# Designing a minibinder against a Ferrimonas chalcone isomerase-like protein

The target is a chalcone isomerase-like protein from Ferrimonas, or possibly one domain of it.

Target sequence: MTKALPTLLLLFSLEASALPLVGESKLRVLFWDIYTARLYAPDGQYAGITPPLILSLTYHRRIDAEALMEATEEQWQRLGFIDRASRAWLARLAPCFPDVAPGDRLSFSLSEDGGAQLSYNDAPRCRFTPSAGNRRFLAIWLSPRSAYPGFTRRLIAKGE

Starting binder: MSHEEIKRILLEKVKEIVRLKREGRTAEKREAMRELIDFIEEYMDEKTFERIVAELKREGPIDKKAMMRVFKDMLGMAAI

Co-folded model of the target and the binder:
């Protein structure tokens, strides 16, 4: 007499949480795969760095947290994002990075209120209050001035 | 460019990066790393790169661990 309720609740849970995939792009440098990126956005369409967005990186090699942080600083230097406020944001980011191994995922989500979260293998690591730093971090991969324009075009373009 | 010339230039670029790292010249080391990447990309495929690295390990003109650290750090520049 009481067995119909659990099935209905499961179906509601499953459908409430997913952003559709926009695109997928593998970063290869010289002869080596570094990571595969996946971008998620409303309707599976990229319309600029506007919330909500999720960027997920699946790493193919071991990279130390220090290397992740140094690469971030270098990308922001190249993009012209370094100033006193952005250095404060980078200082908050530094303890958030783990060492990554092959198969590990780093994810950065930009929420509706402009806040952000870094996750490691789906476990929250750090939360960020709304600021320009959150969007500037995503610009590393999503800007037309990214270090790897072909990679970015594949990431933000609709899949075939 | 000949195999021996490519190998000589690769070794010179690696030695410069090791020197800059020891001297704490971080910005110059990063620039030298970009030049190393560009050189490898222009003059080598993977098999040629692996062959040259194996030759340099066997011949021992530079400490093997220091050289392999340079290549690990080179990949780390693409970490993001």
């Amino acid at each position: 007499m009481t067995k119909a309720l659990p099935t209905l609740l499961l179906l509601f849970s499953l459908e409430a949480s997913a952003l559709p995939l926009v695109g997928e792009s593998k970063l290869r440098v010289l002869f080596w795969d570094i990571y595969t990126a996946r971008l998620y956005a409303p309707d599976g369409q990229y319309a600029g760095i506007t919330p909500p967005l999720i960027l997920s990186l699946t790493y193919h090699r071991r990279i130390d947290a220090e290397a992740l942080m140094e690469a971030t600083e270098e990308q922001w230097q190249r993009l012209g994002f370094i100033d006193r406020a952005s250095r404060a944001w980078l200082a908050r980011l530094a303890p958030c990075f783990p060492d990554v191994a092959p198969g590990d995922r780093l994810s950065f989500s930009l929420s509706e209120d402009g806040g952000a979260q870094l996750s490691y293998n789906d476990a929250p690591r750090c939360r960020f209050t709304p600021s320009a730093g959150n969007r500037r971090f995503l610009a590393i991969w999503l800007s037309p001035r990214s270090a790897y324009p072909g990679f970015t075009r594949r990431l933000i373009a609709k899949g075939e | 460019m000949s195999h021996e010339e490519i190998k000589r230039i690769l070794l010179e670029k690696v030695k410069e990066i090791v020197r800059l790292k020891r001297e704490g010249r971080t910005a110059e080391k990063r620039e030298a790393m970009r030049e190393l990447i560009d050189f490898i990309e222009e003059y080598m495929d993977e098999k040629t790169f692996e062959r040259i690295v194996a030759e340099l390990k066997r011949e021992g003109p530079i400490d093997k661990k220091a050289m392999m650290r340079v290549f690990k750090d080179m990949l780390g520049m693409a970490a993001i």

All structures and binding effects described here are computed, not measured.

## 1. Binder positions 74 and 79

Q: What follows from changing methionine 74 to asparagine in helix 4, and alanine 79 to phenylalanine in the tail?

A: A large predicted loss, so the starting design remains the running best. Met74 lies against target Leu30 and Trp32, whereas polar Asn74 finds no lasting partner. Phe79 gives up target Leu68, and the binder's Ile80 loses target Leu68 and Ile140, suggesting that the ring crowds the tail.

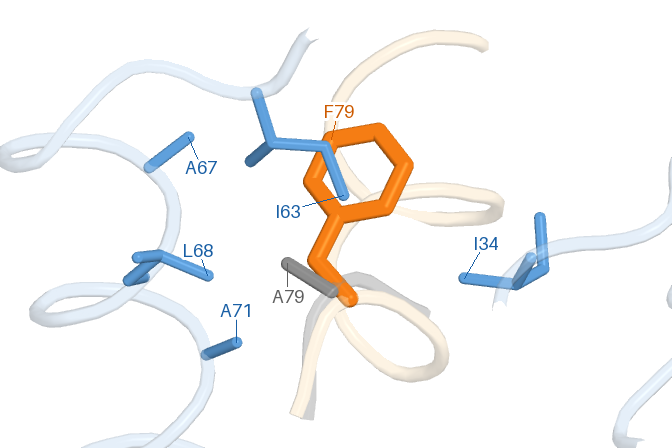
Alanine 79 to phenylalanine (old side chain gray, new orange), with target Ile34, Ile63, Ala67, Leu68 and Ala71 in blue. The close-ups each come from a single predicted structure, whose polar contacts are dashed; the description keeps to bonds found in a majority of the models.

## 2. Binder positions 6 and 26

Q: How does a mutant fare with isoleucine 6 to lysine in helix 1 and threonine 26 to lysine in helix 2?

A: It is predicted to boost binding and becomes the running best. Neither position holds a steady contact with the target before or after, so the contacts leave the gain unexplained.

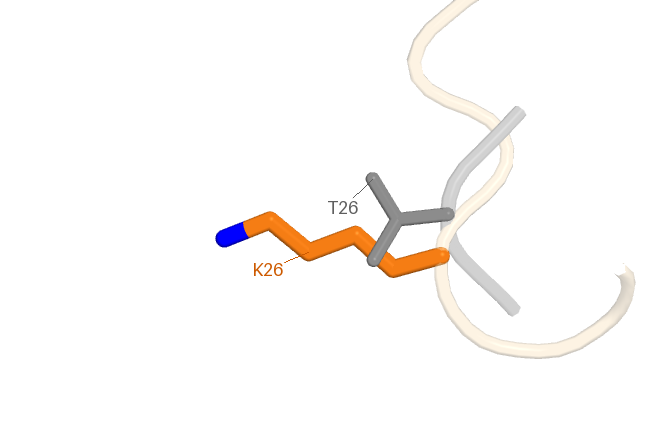
Threonine 26 to lysine, with no target residue near enough to show.

## 3. Binder positions 77 and 80

Q: What about methionine 77 to arginine in helix 4, with isoleucine 80 to leucine at the tail's tip?

A: The modelled interface deteriorates sharply, and both are dropped. Met77 only brushes target Ala71 and Glu74. Arg77 forms a salt bridge with that glutamate while the binder's Arg34 loses its own, so the arginines may compete. Leu80 trades target Leu68 for Thr72.

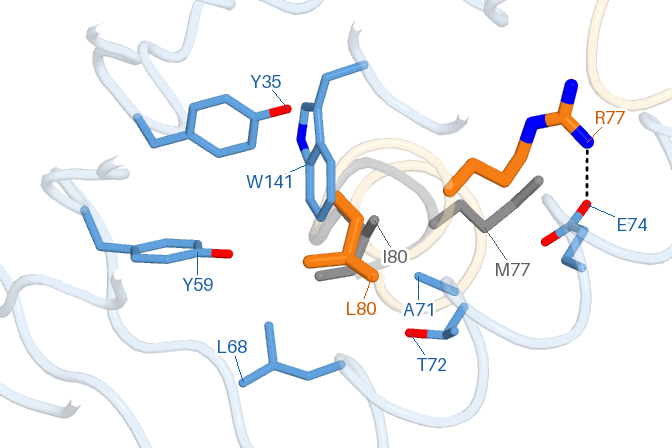
Isoleucine 80 to leucine and methionine 77 to arginine, near target Leu68, Thr72, Glu74 and Trp141.

## 4. Binder positions 72 and 80

Q: Does it help to change lysine 72 to tyrosine in helix 4, and the terminal isoleucine 80 to methionine?

A: The pair is predicted to diminish binding and is not kept. Tyr72 replaces a salt bridge to target Asp64 with hydrogen bonds to it and packing along target Arg62 to Asp64. Met80 exchanges target Ile140 for Phe97 and Phe137. The new contacts may not repay the lost charge pairing.

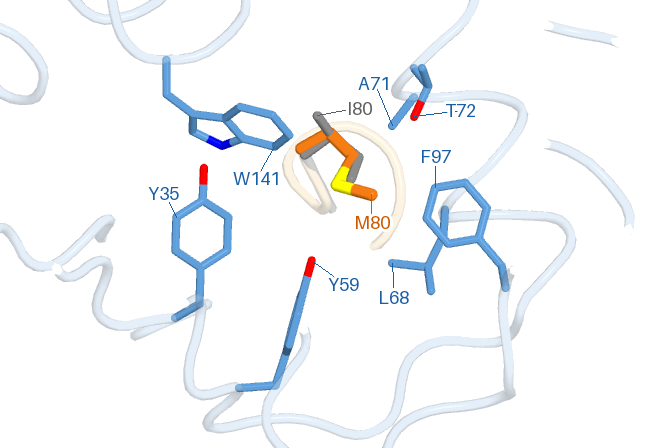
Isoleucine 80 to methionine, among target Leu68, Ala71, Phe97 and Trp141.

## 5. Binder positions 46 and 79

Q: What comes of glutamate 46 to leucine in helix 3, plus alanine 79 to isoleucine in the tail?

A: They are predicted to be strongly deleterious and are discarded. Leu46 keeps target Phe31 and adds Trp32. Ile79 touches more hydrophobic surface than alanine but loses its backbone hydrogen bond to target Tyr59, as the binder's Ile80 does with target Tyr35. Bulk at 79 plausibly displaces the tail's backbone.

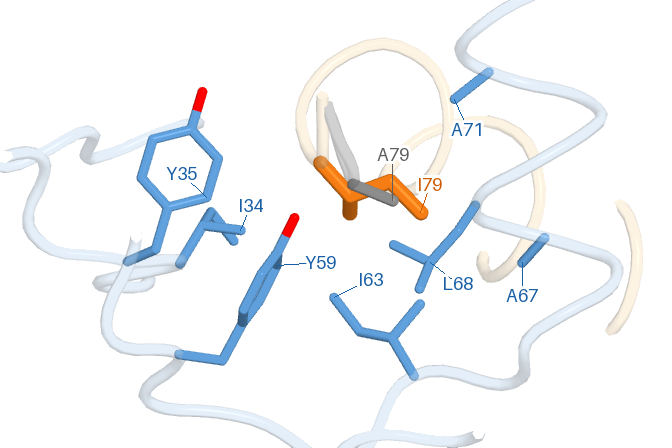
Alanine 79 to isoleucine, near target Tyr35, Tyr59, Ile63 and Leu68.

## 6. Binder positions 37 and 77

Q: Suppose we change isoleucine 37 to valine in helix 2 and methionine 77 to glutamine in helix 4?

A: The result is a predicted loss, and the running best stands. Val37 still rests on target Leu30, and Gln77 merely grazes target Ala71 and Gln75. The binder's Arg34 again loses its salt bridge to target Glu74, which may contribute.

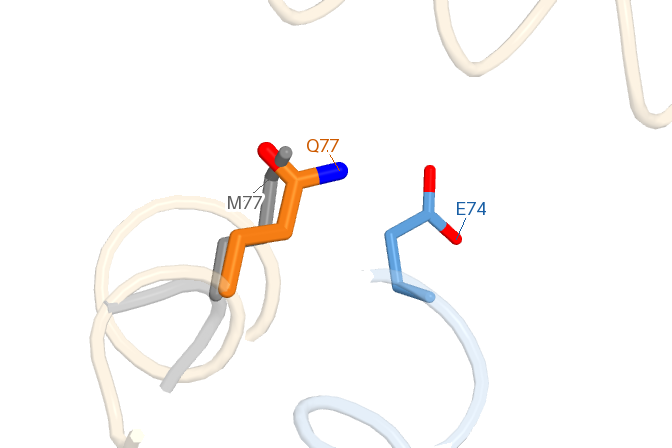
Methionine 77 to glutamine, beside target Glu74.

## 7. Binder positions 41 and 63

Q: What happens with glutamate 41 to serine in helix 2 and aspartate 63 to serine in a loop?

A: The modelled interface improves, giving a new running best. Ser41 has less contact with target Leu30 than glutamate had, position 63 stays off the target, and the binder's Ala78 loses its packing against target Val29. The contacts offer no clear reason, though removing an acid beside a hydrophobic leucine might help.

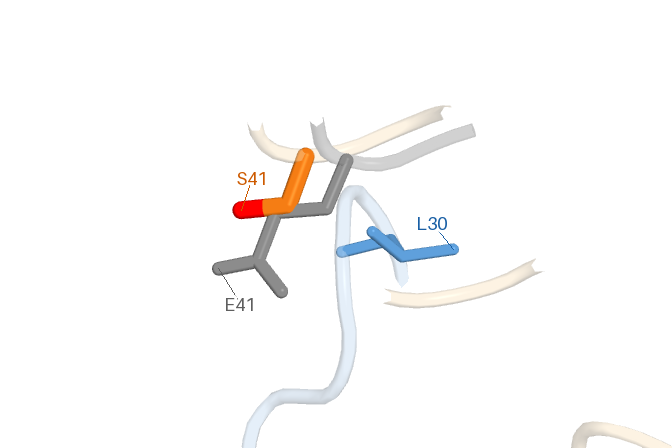
Glutamate 41 to serine, beside target Leu30.

## 8. Binder positions 30 and 78

Q: How about arginine 30 to tyrosine in helix 2, with alanine 78 to leucine in helix 4?

A: This mutant is predicted to be deleterious and is set aside. Tyr30 still touches target Glu74 but, being uncharged, cannot keep the salt bridge. Leu78 settles against target Val29 and Ile34, which alanine only skims, while the binder's Met74 loses target Leu30 and its Ala79 loses target Leu68.

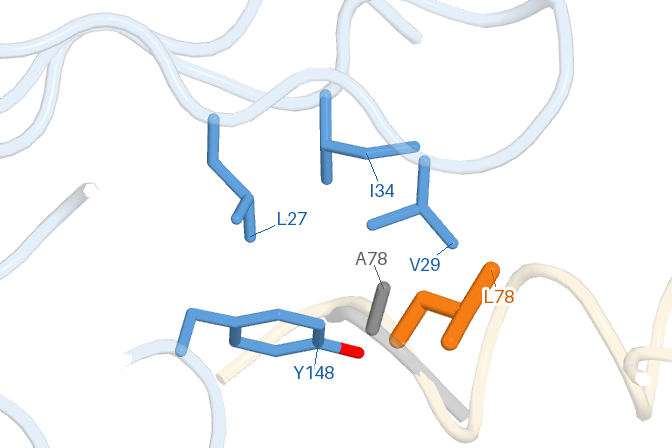
Alanine 78 to leucine, near target Leu27, Val29, Ile34 and Tyr148.

## 9. Binder positions 76 and 80

Q: What results from glycine 76 to aspartate in helix 4, together with isoleucine 80 to methionine in the tail?

A: A predicted gain, and this becomes the running best. Asp76 rests on target Ala67, which glycine hardly reaches, and replacing glycine may steady the helix. Met80 trades target Ile140 for Thr72 and Phe97, keeping its backbone hydrogen bonds to target Tyr35 and Trp141. Met80 also appears in mutant 4, so it does not ensure a gain.

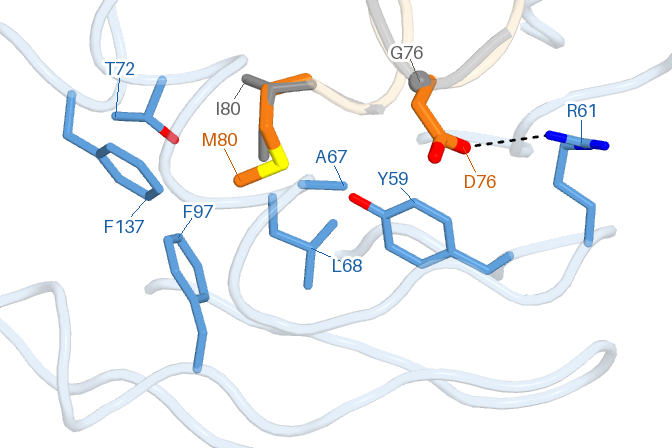
Isoleucine 80 to methionine and glycine 76 to aspartate, near target Ala67, Leu68, Thr72 and Phe97.

## 10. Binder positions 44 and 80

Q: What if we change methionine 44 to isoleucine in a loop, and the terminal methionine 80 to leucine?

A: The pair is predicted to be neutral and is not adopted. Either residue at 44 just grazes target Phe31. Leu80 keeps the backbone hydrogen bonds and swaps target Phe97 for Ile140. The binder's Arg34 loses its bridge to target Glu74, so that loss alone probably cannot explain mutants 3 and 6.

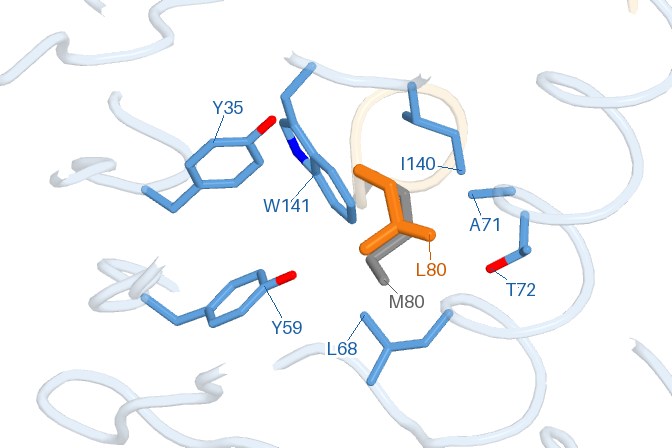
Methionine 80 to leucine, among target Leu68, Thr72, Ile140 and Trp141.

## 11. Binder positions 29 and 75

Q: Where do lysine 29 to arginine in helix 2 and leucine 75 to isoleucine in helix 4 take us?

A: The modelled interface deteriorates, and neither stays. Position 29 has no steady target partner either way. Leu75 nestles among target Val29, Trp32, Ile34 and Arg61; isoleucine, branching closer to the backbone, loses Val29 and Ile34. The binder's Ala79 also loses its hydrogen bond to target Tyr59, and its Lys72 approaches the like-charged target Arg61.

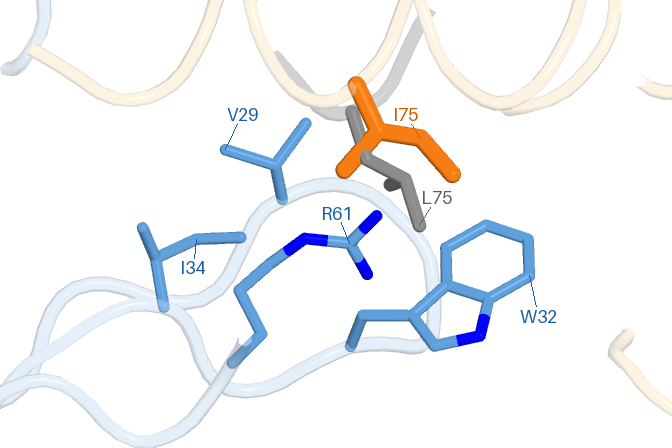
Leucine 75 to isoleucine, with target Val29, Trp32, Ile34 and Arg61.

## 12. Binder positions 34 and 75

Q: And arginine 34 to lysine in helix 2, with leucine 75 to phenylalanine in helix 4?

A: These mutations are predicted to diminish binding greatly and are dropped. Lys34 keeps the charge but not the salt bridge to target Glu74. Phe75, like isoleucine, loses target Val29 and Ile34, suggesting that this site needs leucine's shape as well as its hydrophobicity.

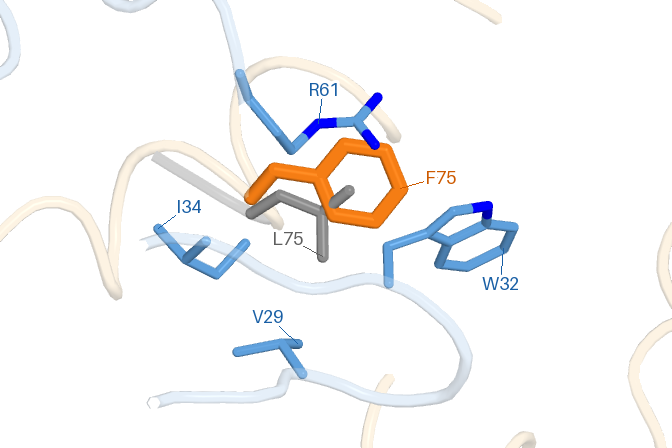
Leucine 75 to phenylalanine, with target Val29, Trp32, Ile34 and Arg61.

## 13. Binder positions 27 and 29

Q: What is the effect of alanine 27 to proline and lysine 29 to arginine, both in helix 2?

A: Predicted binding is about unchanged, so the running best stays. Neither position engages the target before or after. Arg29 seems harmless here, which points toward Ile75 as the problem in mutant 11.

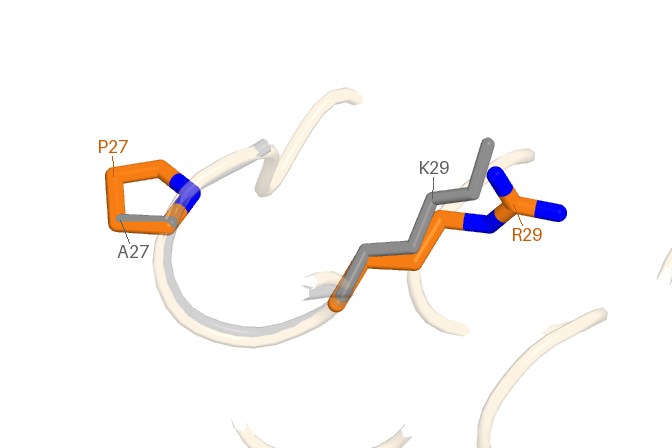
Alanine 27 to proline and lysine 29 to arginine, with no target residue in range.

## 14. Binder positions 72 and 80

Q: How do lysine 72 to isoleucine in helix 4 and methionine 80 to isoleucine in the tail fare?

A: They are predicted to be neutral and are not carried forward. Lys72 by now only brushes target Arg62, and Ile72 makes no lasting contact. Ile80 keeps the backbone hydrogen bonds and trades target Thr72 for Ile140. This tolerance hints that Asp76 matters in mutant 9, though it is never tested alone.

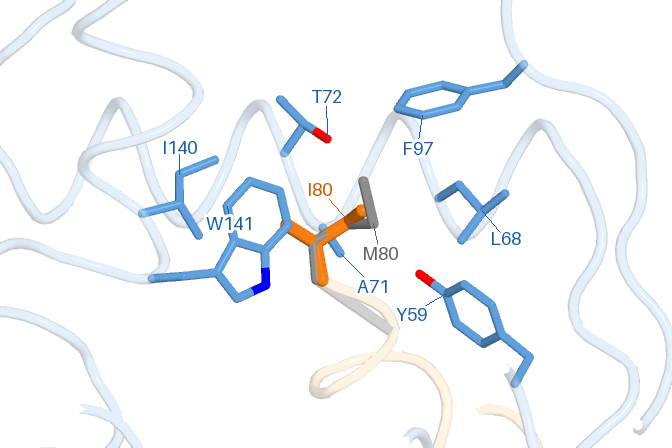
Methionine 80 to isoleucine, among target Leu68, Phe97, Ile140 and Trp141.

## 15. Binder positions 72 and 74

Q: What do lysine 72 to glutamate and methionine 74 to tyrosine do in helix 4?

A: They bring a large predicted loss and are discarded. Glu72 trades a glancing touch on target Arg62 for one on Arg61, without a salt bridge. Tyr74 moves from target Leu30 to Val29, and the binder's Arg30 loses its packing against target Glu74. Flexible methionine may fit where a rigid ring cannot.

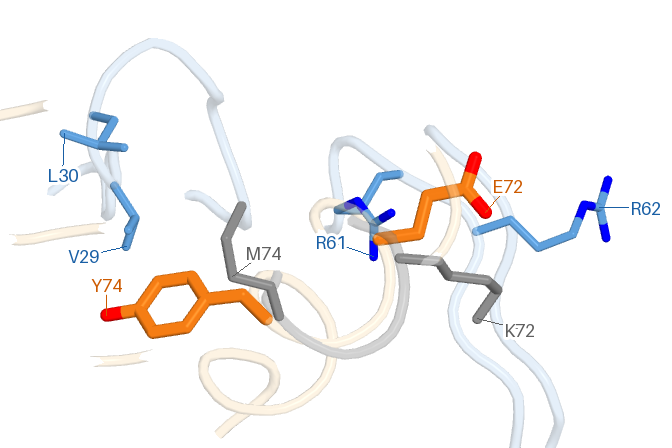
Methionine 74 to tyrosine and lysine 72 to glutamate, near target Val29, Leu30, Arg61 and Arg62.

## 16. Binder positions 30 and 40

Q: What about arginine 30 to lysine and isoleucine 40 to tyrosine, both in helix 2?

A: The modelled interface deteriorates markedly, and both are dropped. Lys30 preserves the salt bridge to target Glu74, so suspicion falls on Tyr40, which keeps target Leu30 but loses Phe31. The binder's Ile37 also loses target Leu30, and despite new contacts elsewhere, the ring seems to disturb the fit.

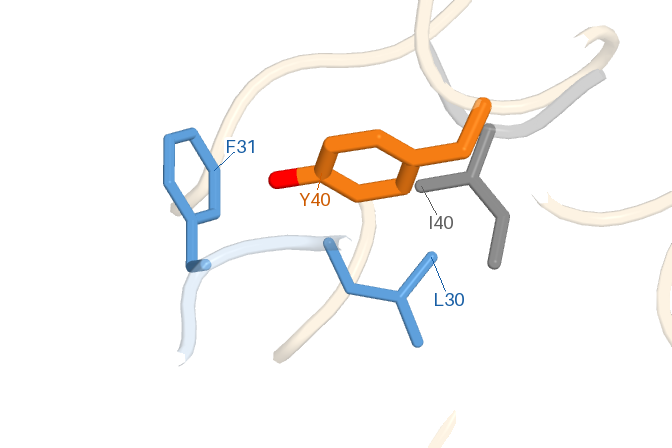
Isoleucine 40 to tyrosine near target Leu30 and Phe31, with the old binder overlaid on the new pose.

## 17. Binder positions 37 and 78

Q: What follows from isoleucine 37 to threonine in helix 2 and alanine 78 to tyrosine in helix 4?

A: Little predicted change, and the running best is retained. Thr37 keeps target Leu30 but loses Val29. Tyr78 lies against target Val29 and Tyr148, and the binder's Met80 gains a backbone hydrogen bond to target Gln75. Either both mutations are tolerated or their effects cancel.

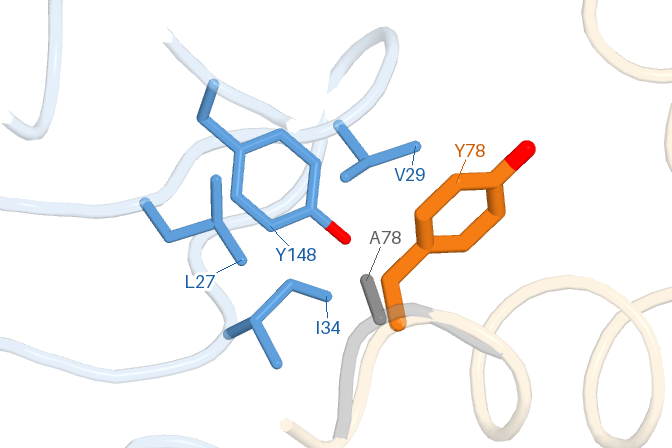
Alanine 78 to tyrosine, near target Leu27, Val29, Ile34 and Tyr148.

## What the target wants

Mutant 9 is the overall best, with a confidently modelled interface and a large predicted gain over the start. It carries Lys6, Lys26, Ser41, Ser63, Asp76 and Met80.

Final binder: MSHEEKKRILLEKVKEIVRLKREGRKAEKREAMRELIDFISEYMDEKTFERIVAELKREGPISKKAMMRVFKDMLDMAAM

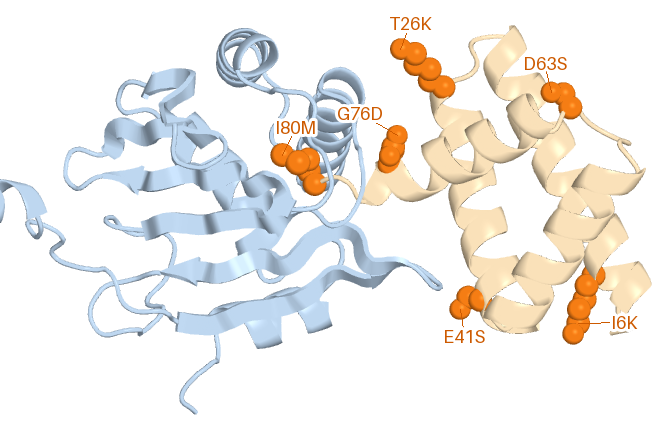
The final complex, with the target pale blue, the binder pale orange and mutated side chains as orange spheres.

Because the mutations come in pairs, preferences at single positions are inferences. The predictions favor a tail whose backbone hydrogen bonds to target Tyr35, Tyr59 and Trp141, with small alanine at 79 and a hydrophobic residue at 80. Methionine, isoleucine and leucine all appear to fit there, against target Leu68, Ala71 and Trp141.

The target's hydrophobic stretch from Val29 to Ile34 is covered by the binder's Ile37, Ile40, Glu46, Phe49, Met74 and Leu75, with the models favoring isoleucine at 40, methionine at 74 and leucine at 75. They also favor arginines at 30 and 34 facing target Glu74, methionine at 77, and Asp76 against target Ala67.

The predictions disfavor bulk at binder position 79, aromatic rings at 40, 74 and 75, asparagine at 74, isoleucine at 75, and arginine or glutamine at 77. Extra packing is a poor guide when it costs the tail its hydrogen bonds.